Side-chain swaps in a nanobody against the flavodoxin-like domain of AscE

A phenylalanine projected from a helix at the site studied here, lending an aromatic ring to a surface rich in serine and glycine. The target was the flavodoxin-like domain of AscE, a bifunctional cytochrome P450/NADPH-P450 reductase from Acremonium egyptiacum, and the binder was a nanobody. All structures were modelled, so every effect on binding should be read as a prediction, not a measurement.

Target sequence: MTILYGSDSGTCESMAQSLARAARGRGYGATVKTLDSAVEQVPKDQPVVIVSPSYNGQPPSNATDFVKWLEALDSKALKDVKYSVYGCGNKDYTSTFHRIPKLLDAEFERCGAKRIAETGLGDVTVGDIFSDFERWQDDQL

Starting nanobody: QVQLQESGGGLVQPGGSLRLSCAASGSISSINSMGWYRQPPGKQREWVATIQRGGSTYYADSVKGRFAISRDNAKNTVYLQMNDLKPEDTAVYYCNADQDLIPSWGQGTQVTVSS

Co-folded model of the target and the binder:
Amino acid sequence: MTILYGSDSGTCESMAQSLARAARGRGYGATVKTLDSAVEQVPKDQPVVIVSPSYNGQPPSNATDFVKWLEALDSKALKDVKYSVYGCGNKDYTSTFHRIPKLLDAEFERCGAKRIAETGLGDVTVGDIFSDFERWQDDQL
Amino acid sequence: QVQLQESGGGLVQPGGSLRLSCAASGSISSINSMGWYRQPPGKQREWVATIQRGGSTYYADSVKGRFAISRDNAKNTVYLQMNDLKPEDTAVYYCNADQDLIPSWGQGTQVTVSS
Repeated sequence: MTILYGSDSGTCESMAQSLARAARGRGYGATVKTLDSAVEQVPKDQPVVIVSPSYNGQPPSNATDFVKWLEALDSKALKDVKYSVYGCGNKDYTSTFHRIPKLLDAEFERCGAKRIAETGLGDVTVGDIFSDFERWQDDQL
Repeated sequence: QVQLQESGGGLVQPGGSLRLSCAASGSISSINSMGWYRQPPGKQREWVATIQRGGSTYYADSVKGRFAISRDNAKNTVYLQMNDLKPEDTAVYYCNADQDLIPSWGQGTQVTVSS
């Protein structure tokens, strides 16, 4: 699998590394890359897992180019891509809650990609978001 | 809002060790993770290590086995123990925290690894 993340704070970096560790422990290959490093390079031959927050409705600094690129793609450009999305959110920011994870999910689907697991929408105001991610990550494996 | 203050940088020979400290003060509730980034000369800032709220630690591949992140909750301080330092570890090291998905940064501390 390829794990694409956005983060300015280490939270989604550490989630991506946790998933990669869990996948490798079960005998799967795993590659971790930033979203911006995957502009024009989204794999079609393996599952793609996306982990990203919204920062006040905006993408992380290492996902900005990816979002711009993705929004400009035509509706078949990601045909054959298999994907899932986990979003980190804060419910106290109701107007921007999960805006970027939801945008990424909708744009992948618009571009012809196939969602292969339910979108995860974690909330830092409810319990431990890392435990929430681990439950979602275990469902991927 | 959390305030972060780094210390412990300096000049060290290849193979040497340094310990960086990051003291957190101000509003420190709701911190989900703390960690370290670094900016090598002429390069973009890169992630180094993170300690999650629950104590789990994660590292960039370039520093695994050489660096260790830890936390002292009584002092609200995060440490980066850097061992077997190499010239490519030369950078400004920034402490970072995630507080309710709001990133905060320290001012940075210079680490120079030179023979």

Numbering runs sequentially along each chain rather than following an antibody scheme. Each trial altered the best design so far and was compared with it.

Trial 1. Carrying Pro103Lys, the nanobody was predicted to be a far weaker binder than the starting design. Its CDR3 proline had rested against the target's loop residues Asp8 and Tyr55, whereas the variant had no reliable pose. Although lysine might have paired with the aspartate, a flexible chain was probably a poor substitute for the compact, rigid ring.

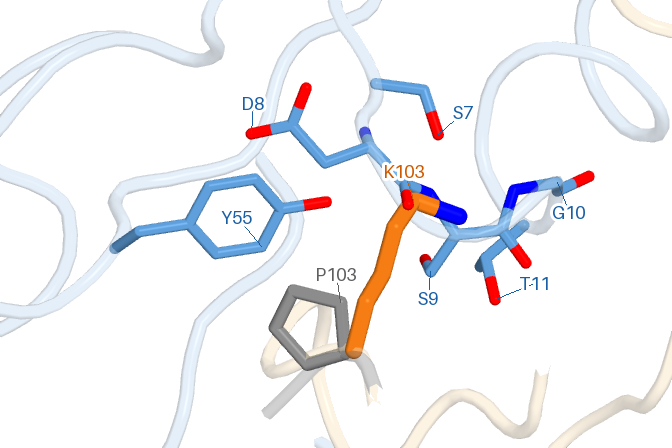
Pro103Lys overlaid on the earlier pose near target Asp8 and Tyr55, with the old side chain gray, the new one orange and target residues blue. The close-ups each come from a single predicted structure, whose polar contacts are dashed; the text goes by what most predictions agree on, which may be fewer bonds.

Trial 2. The modelled effect of Leu101Asn on target engagement was a large reduction. This CDR3 leucine had lain against Cys88, Gly89 and Val124 of the target, and with asparagine the complex could not be modelled with confidence. A polar amide presumably suited that largely nonpolar patch badly.

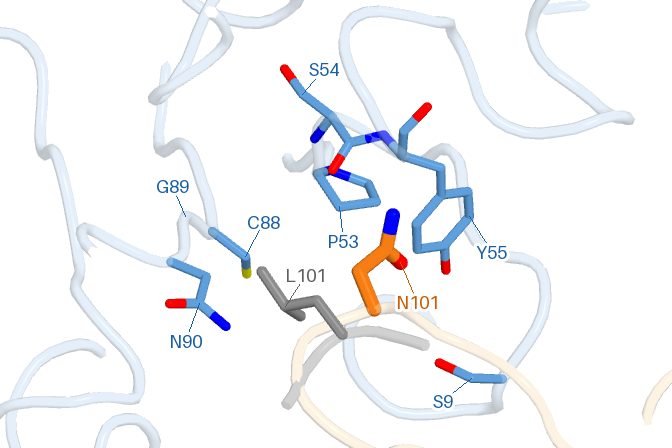
Leu101Asn overlaid on the earlier pose near target Cys88 and Gly89.

Trial 3. With Tyr58Arg, the binder was expected to hold the target much less avidly. The CDR2 tyrosine had covered the target's helical Ser14, Gln17 and Ser18 along with Arg21, while the variant found no dependable placement. Losing the ring and bringing a positive charge near Arg21 may both have contributed.

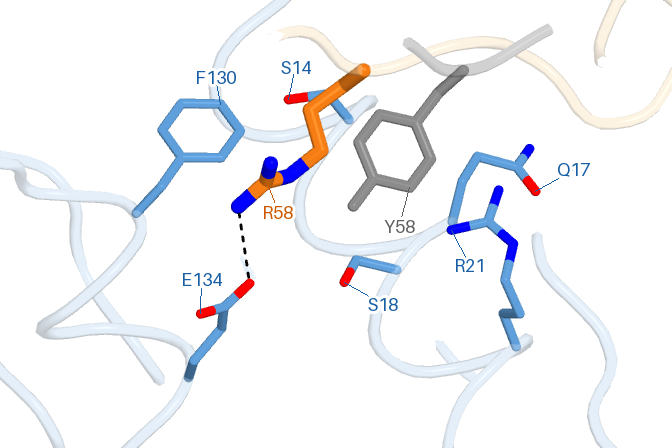
Tyr58Arg beside target Ser14, Gln17, Ser18 and Arg21.

Trial 4. Asn32Val gave a stronger predicted binder and was carried forward. In CDR1, asparagine had leaned on the target's Phe130, whereas valine only grazed that ring and Thr11. The added contacts were in CDR3, where Asp100 met target Val124 and Leu101 reached target Tyr55. A small nonpolar residue may have let the binder settle more favorably.

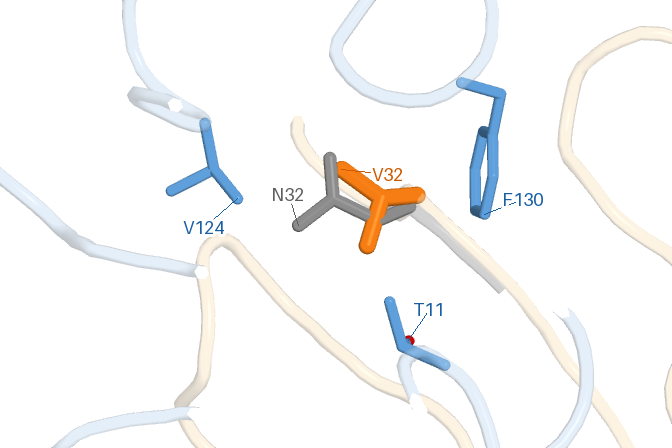
Asn32Val with target Thr11, Val124 and Phe130.

Trial 5. For Arg53Lys/Asp98Ser, computed engagement fell far below that of the best design so far. At CDR2 position 53, lysine skimmed the target's Phe130 as arginine had. In CDR3, Ser98 kept the aspartate's hydrogen bonds to target Ser9 and Thr11 but no longer packed against Ser9. Binder Tyr37 also lost its bond to the Ser9 backbone, and Leu101 traded target Tyr55 for Thr11. A carboxylate may suit these hydroxyls better than serine does, but neither swap was tested alone.

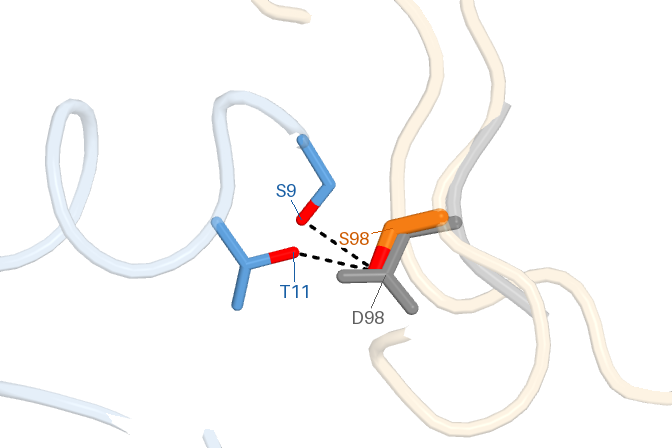
Asp98Ser beside target Ser9 and Thr11.

Trial 6. With Gln52Ser, the binder was predicted to bind less avidly. The CDR2 glutamine had touched the target's Ser14 and Phe130 and hydrogen-bonded to Ser14. Serine kept the Phe130 contact but bonded to Asp128 instead, and binder Tyr37 slipped from target Ser9 toward Gly10. Glutamine's length was probably needed to span the gap between Ser14 and Phe130.

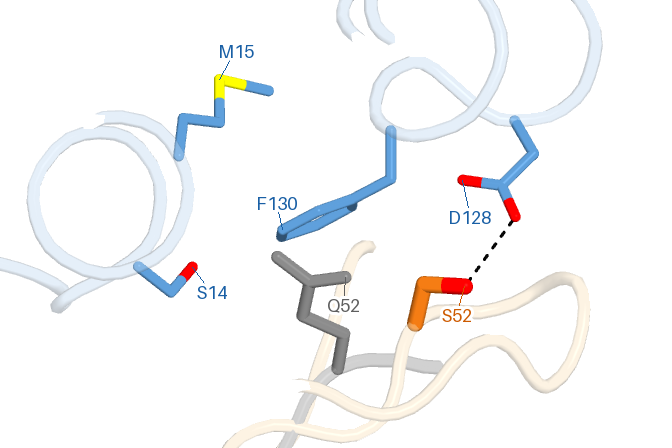
Gln52Ser among target Ser14, Asp128 and Phe130.

Trial 7. Carrying Thr50Ser, the nanobody was a much weaker binder in the model. The CDR2 threonine had sat against the target's Ser14, and serine yielded no trustworthy pose. Since the swap removed only a methyl group, a close fit against this helix seemed important.

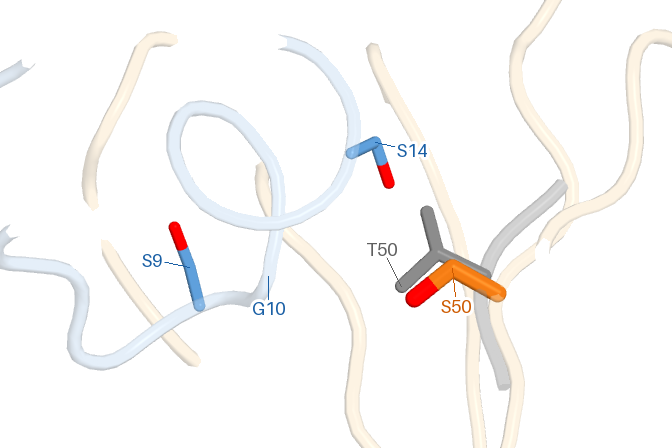
Thr50Ser facing target Gly10 and Ser14.

Trial 8. Leu101Thr sharply reduced predicted engagement. The leucine by then contacted target Tyr55 as well as Cys88, Gly89 and Val124, while threonine left the pose uncertain. Like asparagine, it was smaller and more polar, suggesting that the patch called for leucine's hydrocarbon bulk.

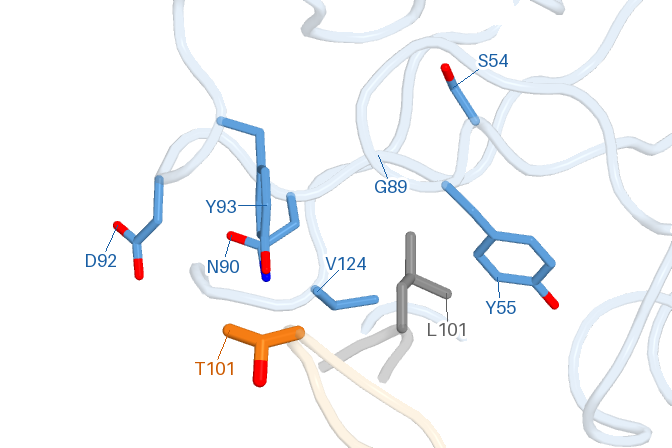
Leu101Thr overlaid on the earlier pose near target Tyr55, Gly89 and Val124.

Trial 9. With Thr50Pro, modelled binding was far less avid. Threonine's contact with the target's Ser14 again gave way to an unresolved pose. Proline may have fitted that spot poorly or, lacking a backbone amide hydrogen, disturbed the binder's own strand.

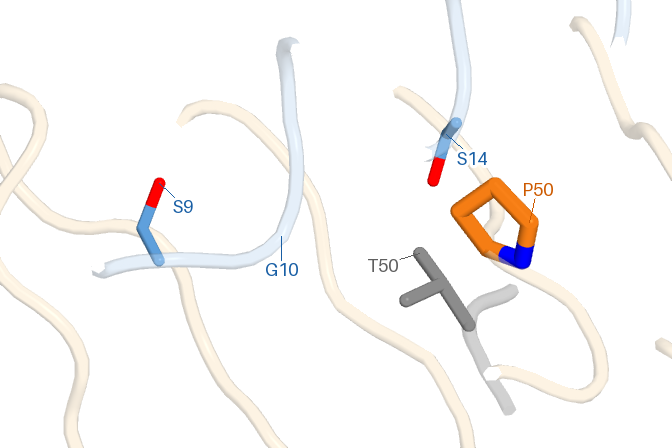
Thr50Pro facing target Gly10 and Ser14.

Trial 10. Gln52Val/Tyr58His made the nanobody a far weaker predicted binder. Its Gln52 had bridged target Ser14 and Phe130, and its Tyr58 had covered the neighboring helix and hydrogen-bonded to Ser18. No convincing complex emerged for the variant. Valine could not reproduce glutamine's bond and histidine offered a smaller, more polar ring, but their effects could not be separated.

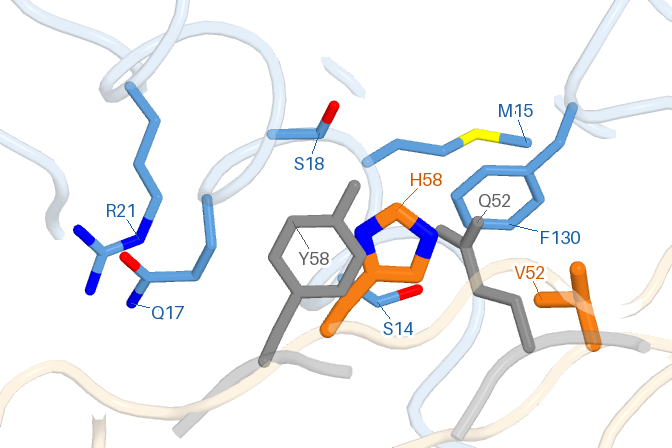
Gln52Val/Tyr58His with target Ser14, Gln17, Ser18, Arg21 and Phe130.

Trial 11. The computed effect of Ile31Leu was improved engagement, and the swap was retained. Neither side chain at this CDR1 position made steady contact with the target, but the adjacent Val32 now packed against target Val124 and Phe130. The benefit was probably indirect, arising from a change in how the loop presented that valine.

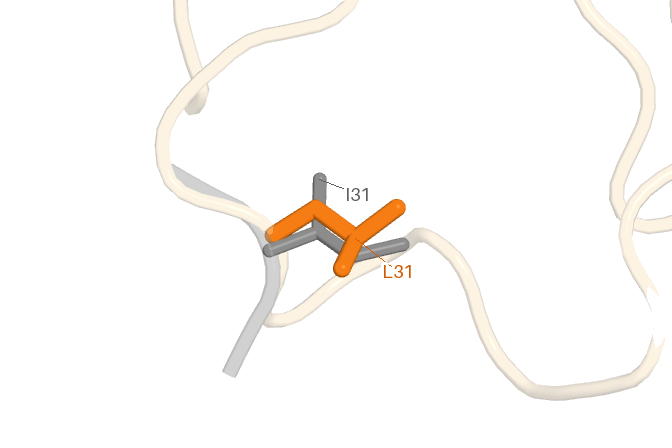
Ile31Leu, with no target residue close enough to be drawn.

Trial 12. With Thr50Tyr/Asp98His, the binder was expected to bind much less avidly. Its Thr50 had fitted against target Gly10 and Ser14, and its Asp98 had hydrogen-bonded to Ser9 and Thr11, whereas the variant could not be placed reliably. Either ring may have crowded the start of the target's helix, and histidine also removed the negative charge.

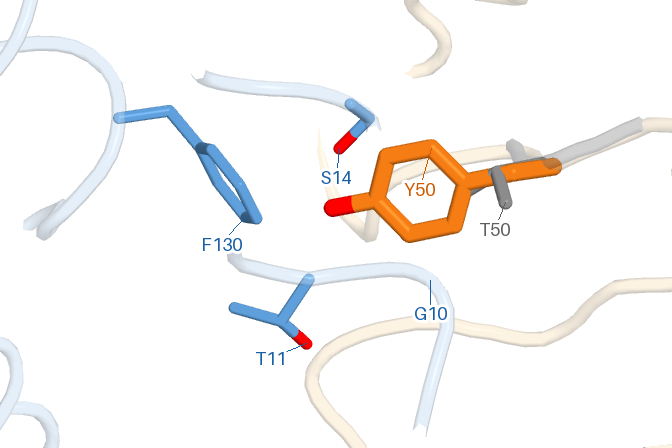
Thr50Tyr overlaid on the earlier pose near target Gly10, Thr11 and Ser14.

Trial 13. Carrying Tyr58Val/Tyr59Arg, the nanobody was predicted to bind more strongly, and it became the best design so far. Val58 kept only the contact with target Ser14, giving up Gln17, Ser18 and Arg21, while CDR2 position 59 had no lasting target contact before or after. In the framework, Tyr37 gained packing and a hydrogen bond with target Glu13, and Trp47 reached Ser14, although Gln52 stopped packing there. A smaller residue at 58 may have let the framework approach the helix, but neither swap could be credited alone.

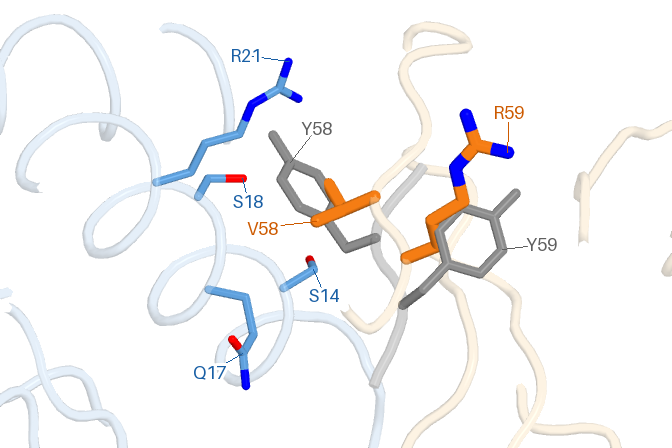
Tyr58Val/Tyr59Arg with target Ser14, Gln17, Ser18 and Arg21.

Trial 14. Arg53Tyr/Val58Ile lowered modelled engagement. Arg53 had by then formed a hydrogen bond to the target's Val124 backbone, which tyrosine exchanged for packing on Phe130. Ile58 touched Ser14 as valine had, yet binder Tyr37 and Trp47 lost their packing on target Glu13 and Ser14, and Val32 left Thr11. The missing bond, the extra bulk or both could have been responsible.

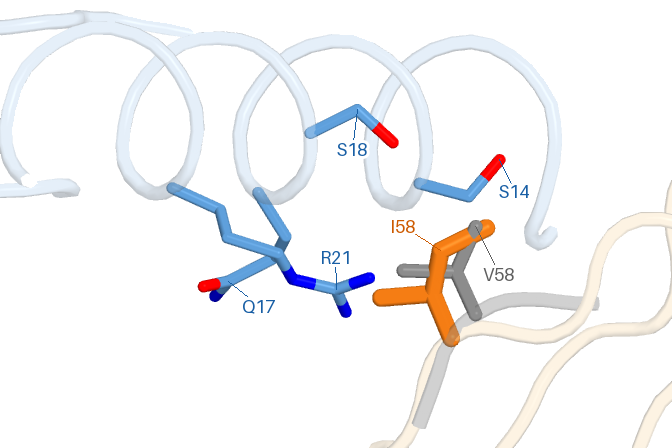
Val58Ile beside target Ser14, Gln17, Ser18 and Arg21.

Trial 15. With Pro103Tyr, predicted binding was far less avid. Tyrosine kept the proline's contacts with target Asp8 and Tyr55 and added Ser9. However, binder Arg53 and Asn96 lost hydrogen bonds to the backbone at Val124 and Gly10, respectively, and Tyr37 stopped packing on Glu13. Together with the lysine result, this suggested that larger, less constrained residues here unsettled the wider interface.

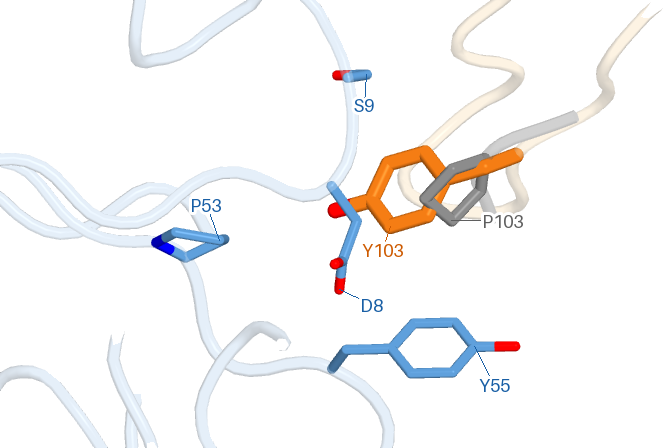
Pro103Tyr near target Asp8, Ser9 and Tyr55.

Trial 16. Val32Asn/Gln52Glu produced a much weaker computed binder. Its Val32 had nestled against target Thr11, Val124 and Phe130, and its Gln52 had linked Ser14 with Phe130. The variant adopted a different pose, in which Asn32 bonded to the target's Asp45 backbone and touched Gln46, and Glu52 bonded to the Ala30 backbone. Added polarity and charge near Phe130 may have disfavored the original site, although the new contacts could not establish why the binder moved.

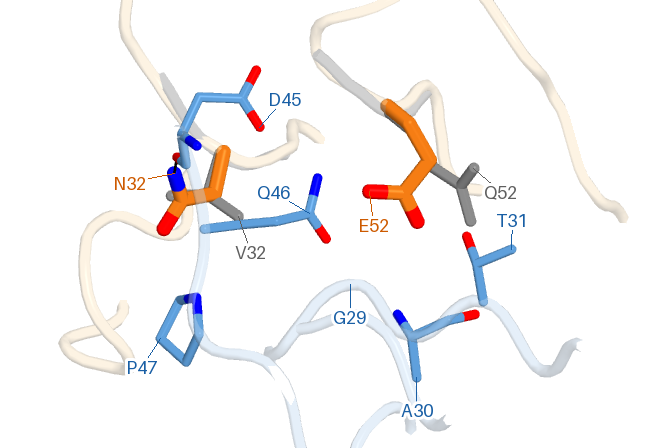
Val32Asn/Gln52Glu, with the old binder overlaid on the new pose near target Ala30, Asp45 and Gln46.

Trial 17. The predicted effect of Val58Asn was a large loss of engagement. Where valine had simply touched target Ser14, asparagine hydrogen-bonded to its backbone, Ser18 and Arg21, and packed on Gln17. Meanwhile, binder Arg59 came near the like-charged Arg21, Tyr37 lost its hold on target Ser9, and Val32 left Thr11. The new bonds apparently came at the expense of better contacts elsewhere.

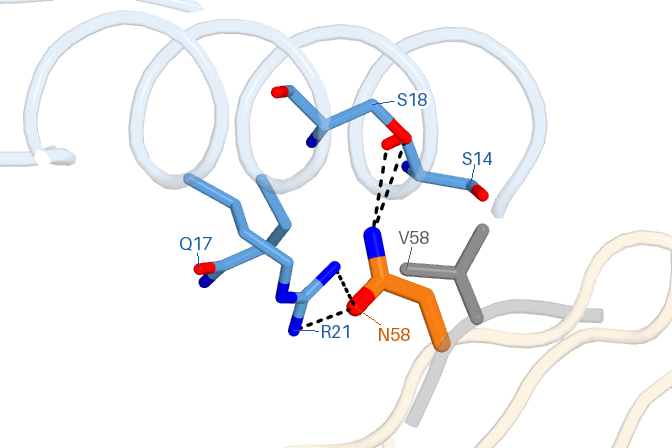
Val58Asn with target Ser14, Gln17, Ser18 and Arg21.

The best design overall came from trial 13 and carried Ile31Leu/Asn32Val/Tyr58Val/Tyr59Arg. It was predicted to bind far better than the starting nanobody, with a confidently modelled interface.

Final nanobody: QVQLQESGGGLVQPGGSLRLSCAASGSISSLVSMGWYRQPPGKQREWVATIQRGGSTVRADSVKGRFAISRDNAKNTVYLQMNDLKPEDTAVYYCNADQDLIPSWGQGTQVTVSS

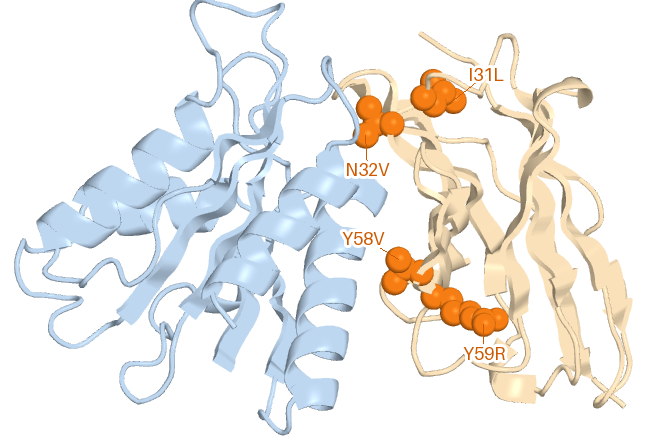
The final complex, with the target pale blue, the binder pale orange and the side chains that differ from the start shown as orange spheres.

The predictions favored a binder that met the target's Asp8 to Thr11 segment with hydrogen-bonding side chains, supplied by Ser33, Tyr37, Asn96 and Asp98. Along the adjoining helix, binder Tyr37 and Trp47 provided aromatic packing, while Thr50 and Val58 fitted compactly against target Ser14. Gln52 had the reach to link Ser14 with Phe130, Arg53 bonded to the Val124 backbone, and Asp61 formed a salt bridge with target Arg24, although that pairing was never tested.

The target's nonpolar surfaces favored valine at binder position 32, helped indirectly by Leu31, and leucine at 101 against Tyr55, Cys88, Gly89 and Val124. Compact proline was preferred at 103. The predictions argued against smaller polar residues at 101, large ones at 103, arginine or asparagine at 58, shortening Gln52 and even a conservative swap of Thr50. Extra local contacts were no advantage when the rest of the interface loosened.